# A minibinder against an archaeal ERCC4 domain, one side chain at a time

The target was an archaeal ERCC4 domain-containing protein, possibly just one domain of it. Its binding site was a largely hydrophobic helical surface, bordered by loops carrying charged and aromatic side chains.

Target sequence: MAKVIIDTRENKELVKELLKEEIEVETKQLDIADFIIQTKTLDGREQSVGIERKTMQDLLNSIIDKRLLNQAILLKQNFDVPLIIIEGDDNIYALRDFHPNSIRGIISTIAVDFQIPIIHTQSYRDTVKYIALIARRLEKPRSPLSLLPKRTPLTLKEKQICIIESLPGIGPTIARSLLKEFKTIKGIVNATEEELQEVEKIGKIKAKELKKIFEELYEH

Starting minibinder, 93 residues: HESLEEKVARFKKLKAEFQARYEEAKKLPKDERIAAYQKILAEIDVLLDEIGAAIKAMTPDQKGLNKQALNLFFWFAGLQMKAAAWVEAALNQ

A model of the two together, with the target as the first chain:
């Protein structure tokens, strides 16, 4: 059964609605995020989604109270997928007297510079539907949720895997196979097209694309 | 003793200065850019408190000044978030 960890201070009516979705709910005092969903990669590595829930008024208040920046940093540092839900369809510009671009700039910074996904929901009931869908999708082991390392420190092994996963056509399984075969990133880069093809699921086209990336002069 | 109008005028002047410092720091090597942004972040944090205090001191008949100060607050908060996002990414690479 899909499971969601919920902060003890969260809306009780939201928790009640989430239980109707056939979701296991664990209530826990959370230091960071309002909801946590845990999952596993196909190779058994733990990953997490951290969800911060904000109404439009909470968003404005968190900017004014200087909480939003720290929340974004902590969310990014502590979860493989940081996620912000902005709940409600209120006209944010009617809530306070400010130039709309002031808010657009901050939302854009969250999305573009922090690279934190934003989902807009109509109500707390709609938020429940999104959380339940995400939790059910992540119940089974799957490919890693992020190709780039999270902002928190990674082990050396995790850094090596993440770098190789960033290559075109290279998923987590192939990246681990490459590192197992060639031992180092330098070994992978120096391998011939033929040597690369000794790794399962690396064919002639993939091997050629990899060598092109490794050997082509950087154009400025 | 600085009036609210004088404070807001000073905040506007600081906007141009912080924008220039933010852009000039882009030319620095990574470690020096991190340090420059961290200094900007700390200064903006104090400035946001000062702008917030100025907004609190305003009366309802100062709508225009209040709007200017609020827009400046959000502008500085936005710059702070941009610099912090870059530092966070740089520290985790």
């Amino acid at each position: 059964m899909a499971k969601v960890i919920i902060d003890t201070r969260e809306n009780k009516e939201l928790v009640k609605e989430l239980l109707k979705e056939e979701i296991e709910v664990e209530t826990k005092q959370l230091d960071i995020a309002d909801f946590i969903i845990q999952t596993k990669t196909l190779d058994g590595r733990e990953q997490s989604v951290g969800i911060e829930r904000k109404t439009m008024q909470d968003l404005l208040n968190s900017i004014i109270d200087k909480r939003l920046l720290n929340q974004a940093i902590l969310l990014k540092q502590n979860f493989d997928v940081p996620l912000i839900i902005i709940e409600g369809d209120d006209n944010i510009y009617a809530l306070r007297d400010f130039h709309p671009n002031s808010i657009r700039g901050i939302i854009s910074t969250i999305a573009v510079d922090f690279q934190i996904p934003i989902i807009h929901t109509q109500s707390y009931r709609d938020t429940v539907k999104y959380i339940a869908l995400i939790a059910r999708r992540l119940e089974k082991p799957r490919s890693p949720l992020s190709l780039l390392p999270k902002r928190t420190p990674l082990t050396l092994k995790e850094k090596q895997i993440c770098i190789i996963e960033s290559l075109p056509g290279i998923g987590p399984t192939i990246a681990r196979s490459l590192l197992k075969e060639f031992k180092t990133i330098k070994g992978i880069v120096n391998a011939t097209e033929e040597e690369l093809q000794e790794v399962e699921k690396i064919g002639k086209i993939k091997a050629k694309e990899l060598k092109k990336i490794f050997e082509e002069l950087y154009e400025h | 003793h600085e009036s609210l109008e004088e404070k807001v005028a000073r905040f506007k002047k600081l906007k141009a200065e912080f924008q220039a410092r933010y852009e000039e720091a882009k030319k620095l090597p990574k470690d020096e850019r991190i340090a420059a942004y961290q200094k900007i972040l700390a200064e903006i944090d104090v400035l946001l408190d000062e702008i917030g205090a100025a907004i609190k001191a305003m009366t309802p008949d100062q709508k225009g000044l209040n709007k200017q100060a609020l827009n400046l607050f959000f502008w500085f908060a936005g710059l702070q978030m941009k610099a912090a996002a870059w530092v966070e990414a740089a520290l985790n690479q």

Nothing here was measured at the bench; the structures and binding effects were all computed predictions.

In the starting model, the binder's third helix lay across the site, with Phe74 and Met81 among the target's nonpolar side chains. From its second helix, Asp45 and Asp49 formed salt bridges with target Lys66. Each design made one swap in the best sequence so far, which I call the template.

## 1. N92F

Versus the template, the N92F variant was predicted to bind about equally well. Binder Asn92, near the end of the third helix, had no steady contact with the target. Phenylalanine rested against target Lys150, but this contact lay outside the main site and apparently added little, so the template kept asparagine.

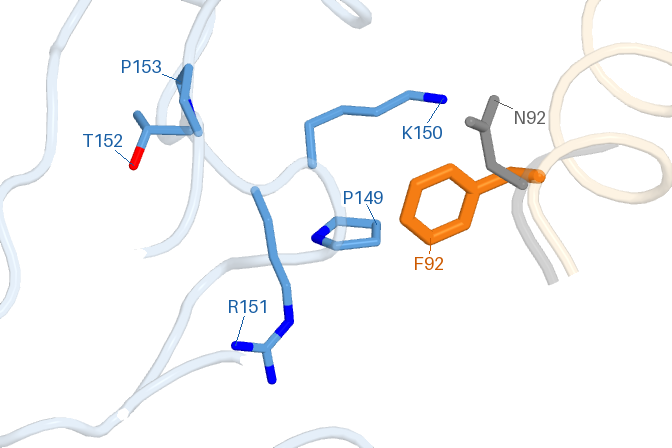
N92F, with the old side chain in gray, the new one in orange, and target residues Pro149 through Pro153 in blue. Dashes in these pictures mark polar contacts in a single prediction; the description keeps to bonds found in a majority of the models.

## 2. L70M

The binder carrying L70M showed essentially no change in computed affinity. In the third helix, Leu70 had leaned on target Phe98, whereas methionine reached target Ile64 instead. Trading one hydrophobic contact for another was plausibly an even exchange, and leucine stayed.

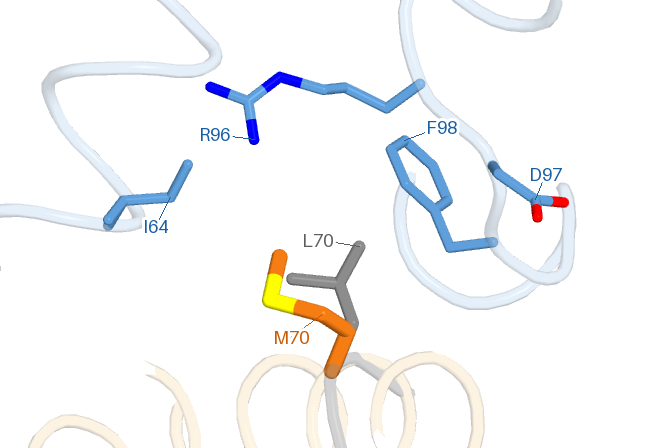
L70M beside target Ile64, Arg96, Asp97 and Phe98.

## 3. N92K

Checked in silico, N92K looked like a wash. Where the binder's asparagine had lacked a lasting partner, lysine lay against target Arg151. Two positive side chains can touch along their hydrocarbon stems but cannot form a salt bridge, so there was probably little to gain. The template was unchanged.

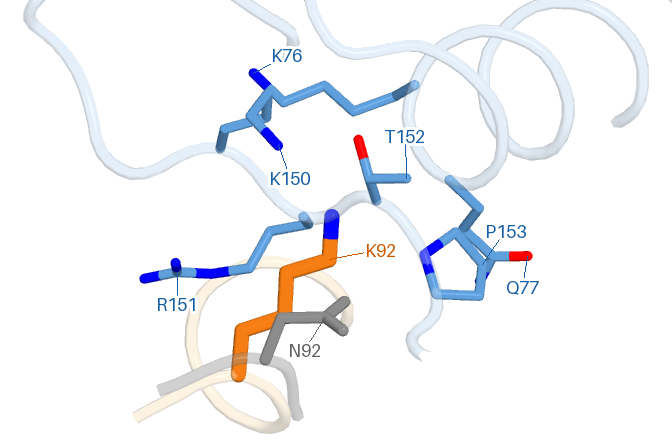
N92K with target Lys76, Gln77 and the stretch from Lys150 to Pro153.

## 4. K82Y

K82Y rendered the binder far less potent in predicted binding, and was dropped. Binder Lys82 had rested on target Thr109, while tyrosine met target Asp113. Elsewhere, binder Met81 picked up target Ile106, but binder Asn71 lost its hydrogen bond to target Ser102, and binder Glu88 left target Gln77. Changes so far apart suggested that the rigid ring had altered the seating of the whole helix.

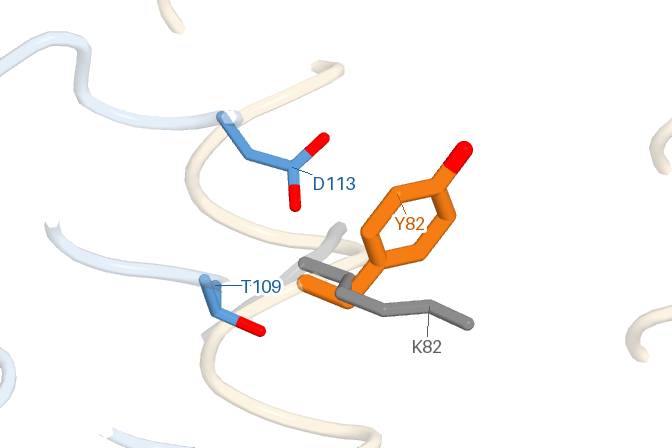
K82Y near target Thr109 and Asp113.

## 5. K67Y

Against the template, the K67Y variant was predicted to be the stronger binder. Lys67, early in the binder's third helix, had formed a salt bridge with target Asp97. Tyrosine gave that up but lay along the target loop at Asp97, Phe98 and His99, while binder Met81 gained contact with target Ile106. A broad ring against this loop was probably worth more than the ion pair. This design became the template.

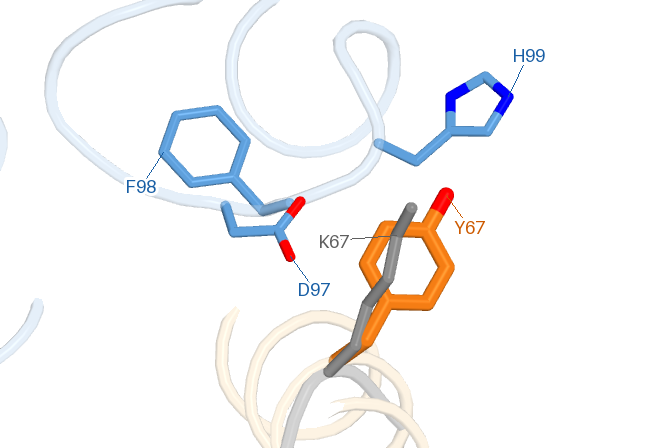
K67Y alongside target Asp97, Phe98 and His99.

## 6. F74K

Compared with the new template, the binder carrying F74K showed a large loss of predicted affinity. Binder Phe74 had nestled among target Leu60, Ile63, Ile64, Phe98, Ser102 and Ile103. The lysine variant could not be placed reliably, so its contacts were unknown. The likely problem was the cost of putting a charge into a mostly nonpolar pocket. Phenylalanine stayed.

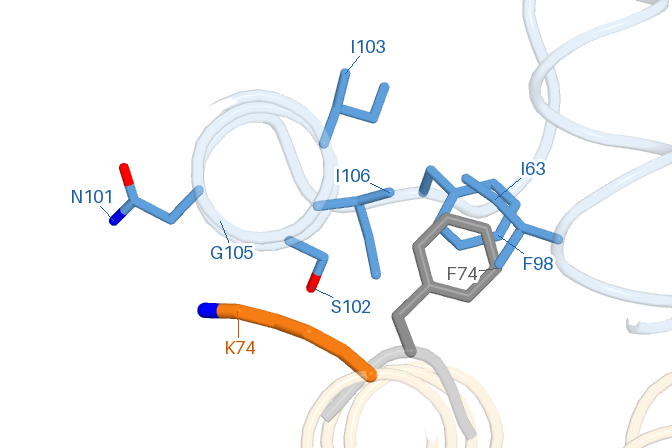
F74K with nearby target residues including Ile63, Phe98, Ser102 and Ile103.

## 7. G78N

In the calculations, G78N looked like an upgrade. With no side chain, binder Gly78 had only grazed target Ile106 and Thr109. Asparagine packed against Ile106 and hydrogen-bonded to Thr109. Binder Phe74 also gained contact with Ile106 as Met81 lost it, and binder Phe73 let go of target Ile63. The amide seemed to fill a gap while supplying a partner for the threonine, and replacing glycine may also have steadied the helix. Asn78 joined Tyr67 in the template.

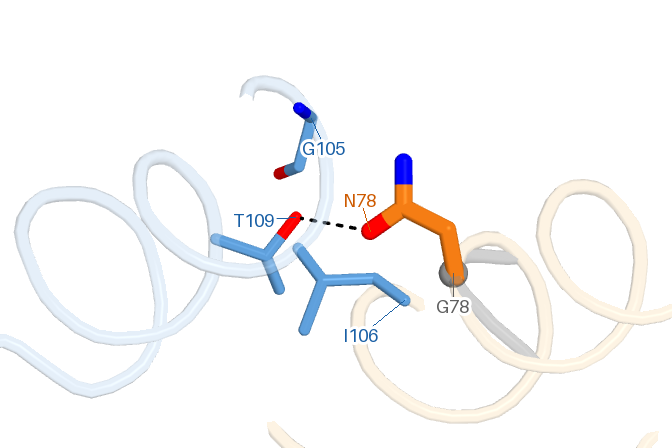
G78N facing target Gly105, Ile106 and Thr109.

## 8. F74Q

F74Q made the modelled binding far weaker. The template's Phe74 now touched target Ile106 as well as its other pocket neighbors, whereas the glutamine variant had no dependable placement. Glutamine is neutral, so charge alone could not account for the trouble at this position; losing the large hydrophobic ring was the likelier common cause. The swap was discarded.

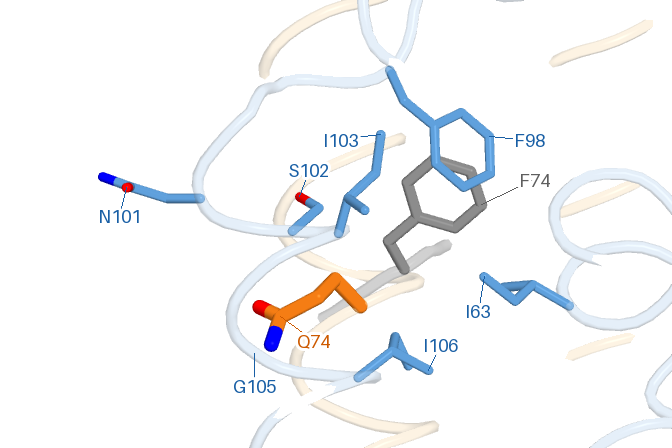
F74Q amid target residues including Ile63, Phe98, Ile103 and Ile106.

## 9. F74E

Versus the template, the F74E variant was predicted to be much the weaker binder. Again, a well-enclosed phenylalanine gave way to a model too uncertain to interpret. Glutamate would both remove the ring's packing and bring a carboxylate, which strongly prefers water, toward the target's leucine and isoleucines. The template retained Phe74.

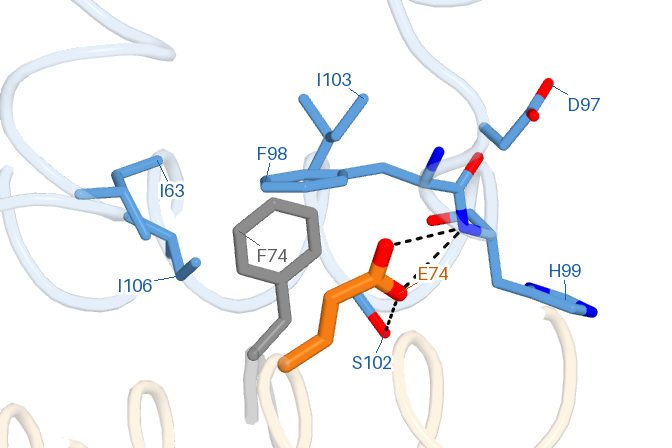
F74E with target Ile63, Ile103, Ile106 and the loop from Asp97 to His99.

## 10. Y67Q

Relative to the template, the binder carrying Y67Q showed a loss of computed affinity. Glutamine kept the tyrosine's contact with target Asp97 but not those with Phe98 and His99. Binder Phe73 regained target Ile63, evidently without making up the difference. Like lysine before it, glutamine touched only the aspartate, supporting the idea that coverage of the loop mattered. Tyrosine stayed.

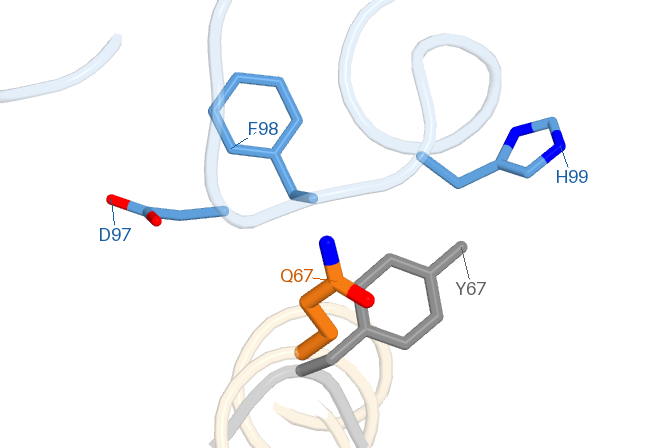
Y67Q next to target Asp97, Phe98 and His99.

## 11. N92R

When modelled, N92R came out about even with the template. Arginine formed a hydrogen bond to the backbone of target Lys76, where binder Asn92 had held on to nothing consistently. At the edge of an interface, such a bond competes with water and restrains a flexible side chain, which may have cancelled its benefit. The swap was not kept.

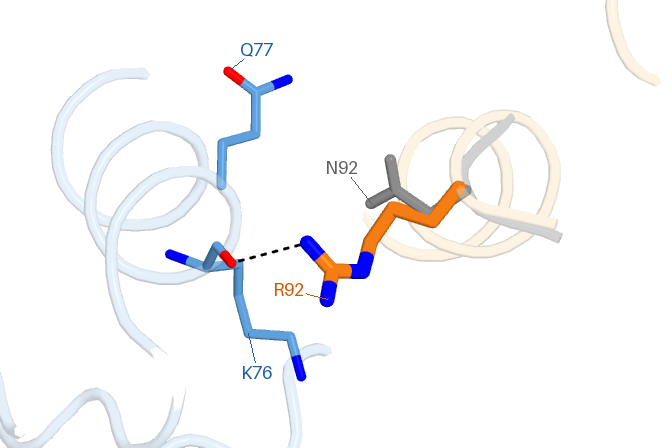
N92R near target Lys76 and Gln77, with the old binder superimposed on the new pose.

## 12. L70F

L70F left the binder neither appreciably more nor less potent in predicted binding. In this template, Leu70 sat against target Arg96 and Phe98; phenylalanine merely brushed target Ile64, Asp97 and Phe98. The looser packing carried no clear penalty, suggesting that little depended on a close fit here. Leucine remained.

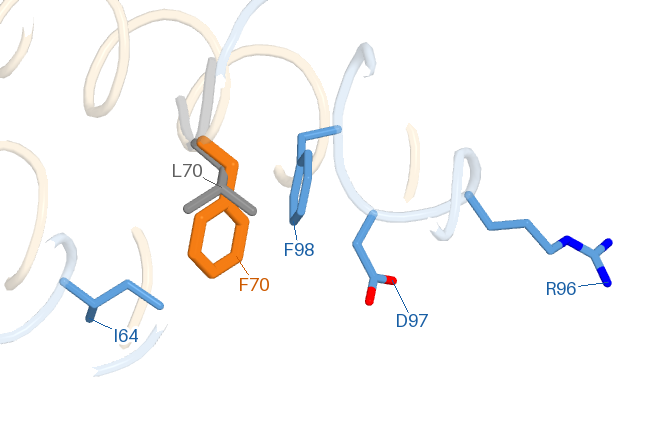
L70F among target Ile64, Arg96, Asp97 and Phe98.

## 13. F73W

Set against the template, the F73W variant was expected to bind far more weakly. Binder Phe73 had touched target Ile64, and tryptophan reached both Ile63 and Ile64. Binder Met81 gained target Ile106, while binder Asn71 lost target Phe98. These contacts did not explain so large a drop, although the bulkier ring may have fitted awkwardly beside the Phe74 pocket. The template kept Phe73.

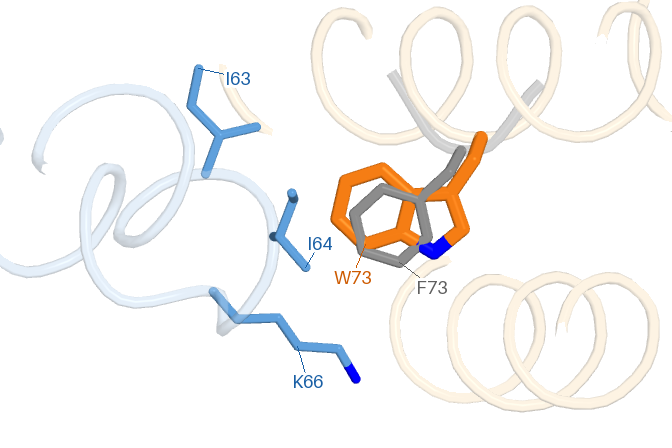
F73W beside target Ile63, Ile64 and Lys66.

## 14. L70Y

The binder carrying L70Y showed about the same predicted affinity as the template. Leucine's packing against target Arg96 and Phe98 gave way to glancing contacts with Ile64 and Phe98. Binder Phe73 picked up target Ile63, and binder Asn71 stopped packing against target His99. Position 70 again appeared to tolerate a ring without profiting from it, and leucine was retained.

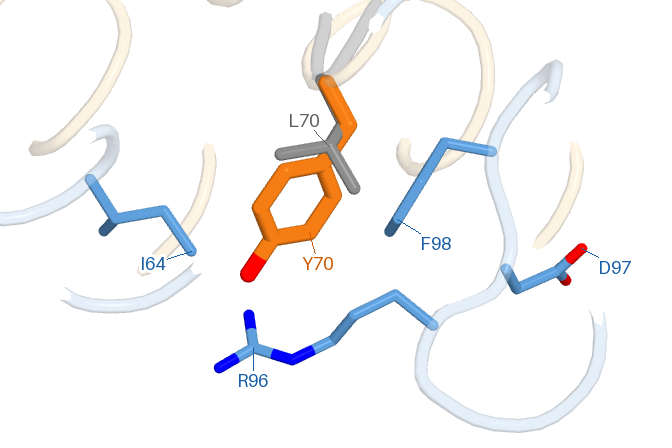
L70Y with target Ile64, Arg96, Asp97 and Phe98.

## 15. A77T

Checked in silico, A77T looked like an improvement. Binder Ala77, about a helical turn from Phe74, had scarcely reached target Ile63. Threonine packed against both Ile63 and Ile106. Binder Phe73 also gained Ile63, although binder Asn71 lost its packing against target His99. The small branched side chain probably filled space that alanine had left between the isoleucines. Thr77 was carried into the template.

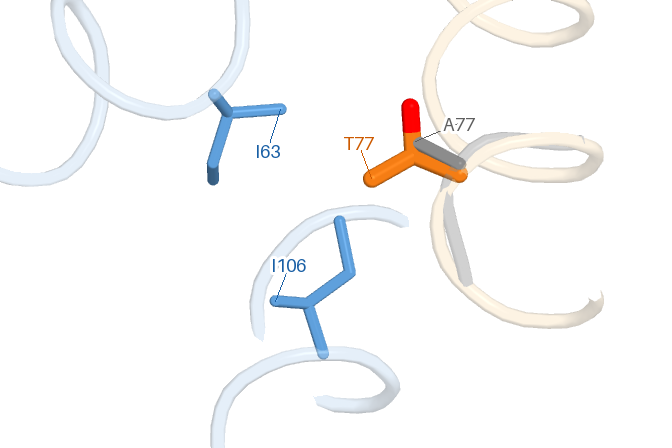
A77T with target Ile63 and Ile106.

## 16. F74K

Made in this updated template, F74K rendered predicted binding far weaker. Binder Phe74 had been surrounded by target Leu60, Ile63, Ile64, Phe98, Ser102, Ile103 and Ile106, and with lysine no trustworthy bound arrangement emerged. The added contacts from binder Thr77 and Asn78 apparently could not compensate, and the swap was rejected.

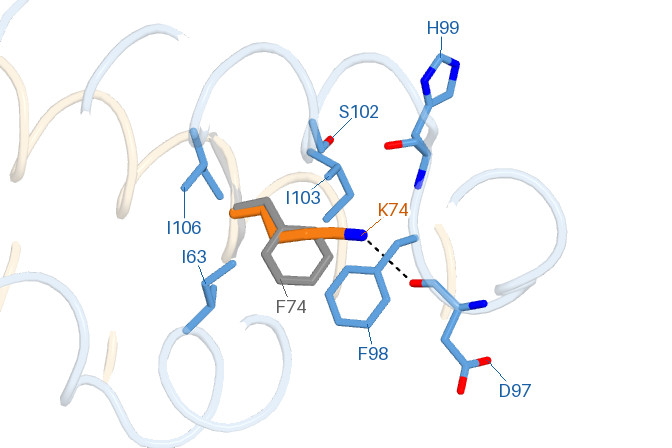
F74K with target residues including Ile63, Phe98, His99, Ile103 and Ile106.

## The best design and what the target wants

The best design was the fifteenth, combining K67Y, G78N and A77T. It was predicted to bind far better than the start.

Final sequence: HESLEEKVARFKKLKAEFQARYEEAKKLPKDERIAAYQKILAEIDVLLDEIGAAIKAMTPDQKGLNYQALNLFFWFTNLQMKAAAWVEAALNQ

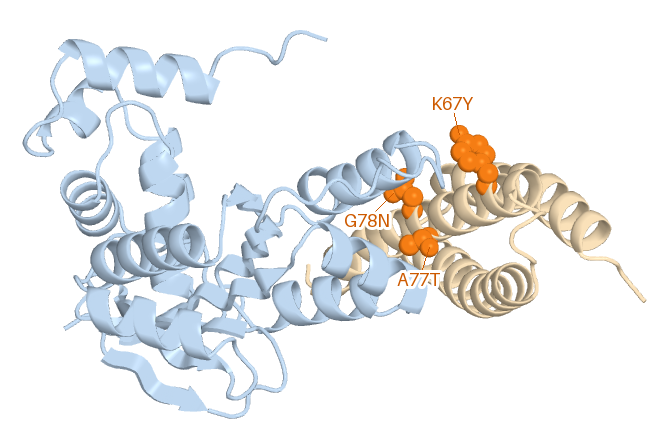
The whole final complex, with the target in pale blue, the binder in pale orange, and side chains that differ from the start as orange spheres.

The predictions favored a helix anchored by Phe74 in the hydrophobic pocket around target Ile63, Phe98 and Ile103. Nearby, they preferred modest additions to the binder: a small branched residue at 77 against target Ile63 and Ile106, and an amide at 78 able to hydrogen-bond to target Thr109. At binder position 67, an aromatic ring along the target's Asp97 to His99 loop did better than either flexible polar side chain.

Other contacts persisted but were never tested by a swap. Binder Met81 lay against target Leu68, Leu69 and Phe114, binder Asn71 hydrogen-bonded to target Ser102 and the His99 backbone, and binder Asp45 and Asp49 paired with target Lys66.

Binder positions 70 and 92 accepted every replacement tried, with no clear gain. The predictions argued against polar or charged residues at 74, tryptophan in place of Phe73, and tyrosine in place of Lys82. Overall, they favored preserving the aromatic anchor, filling the small gaps beside it, and covering the neighboring loop with a ring.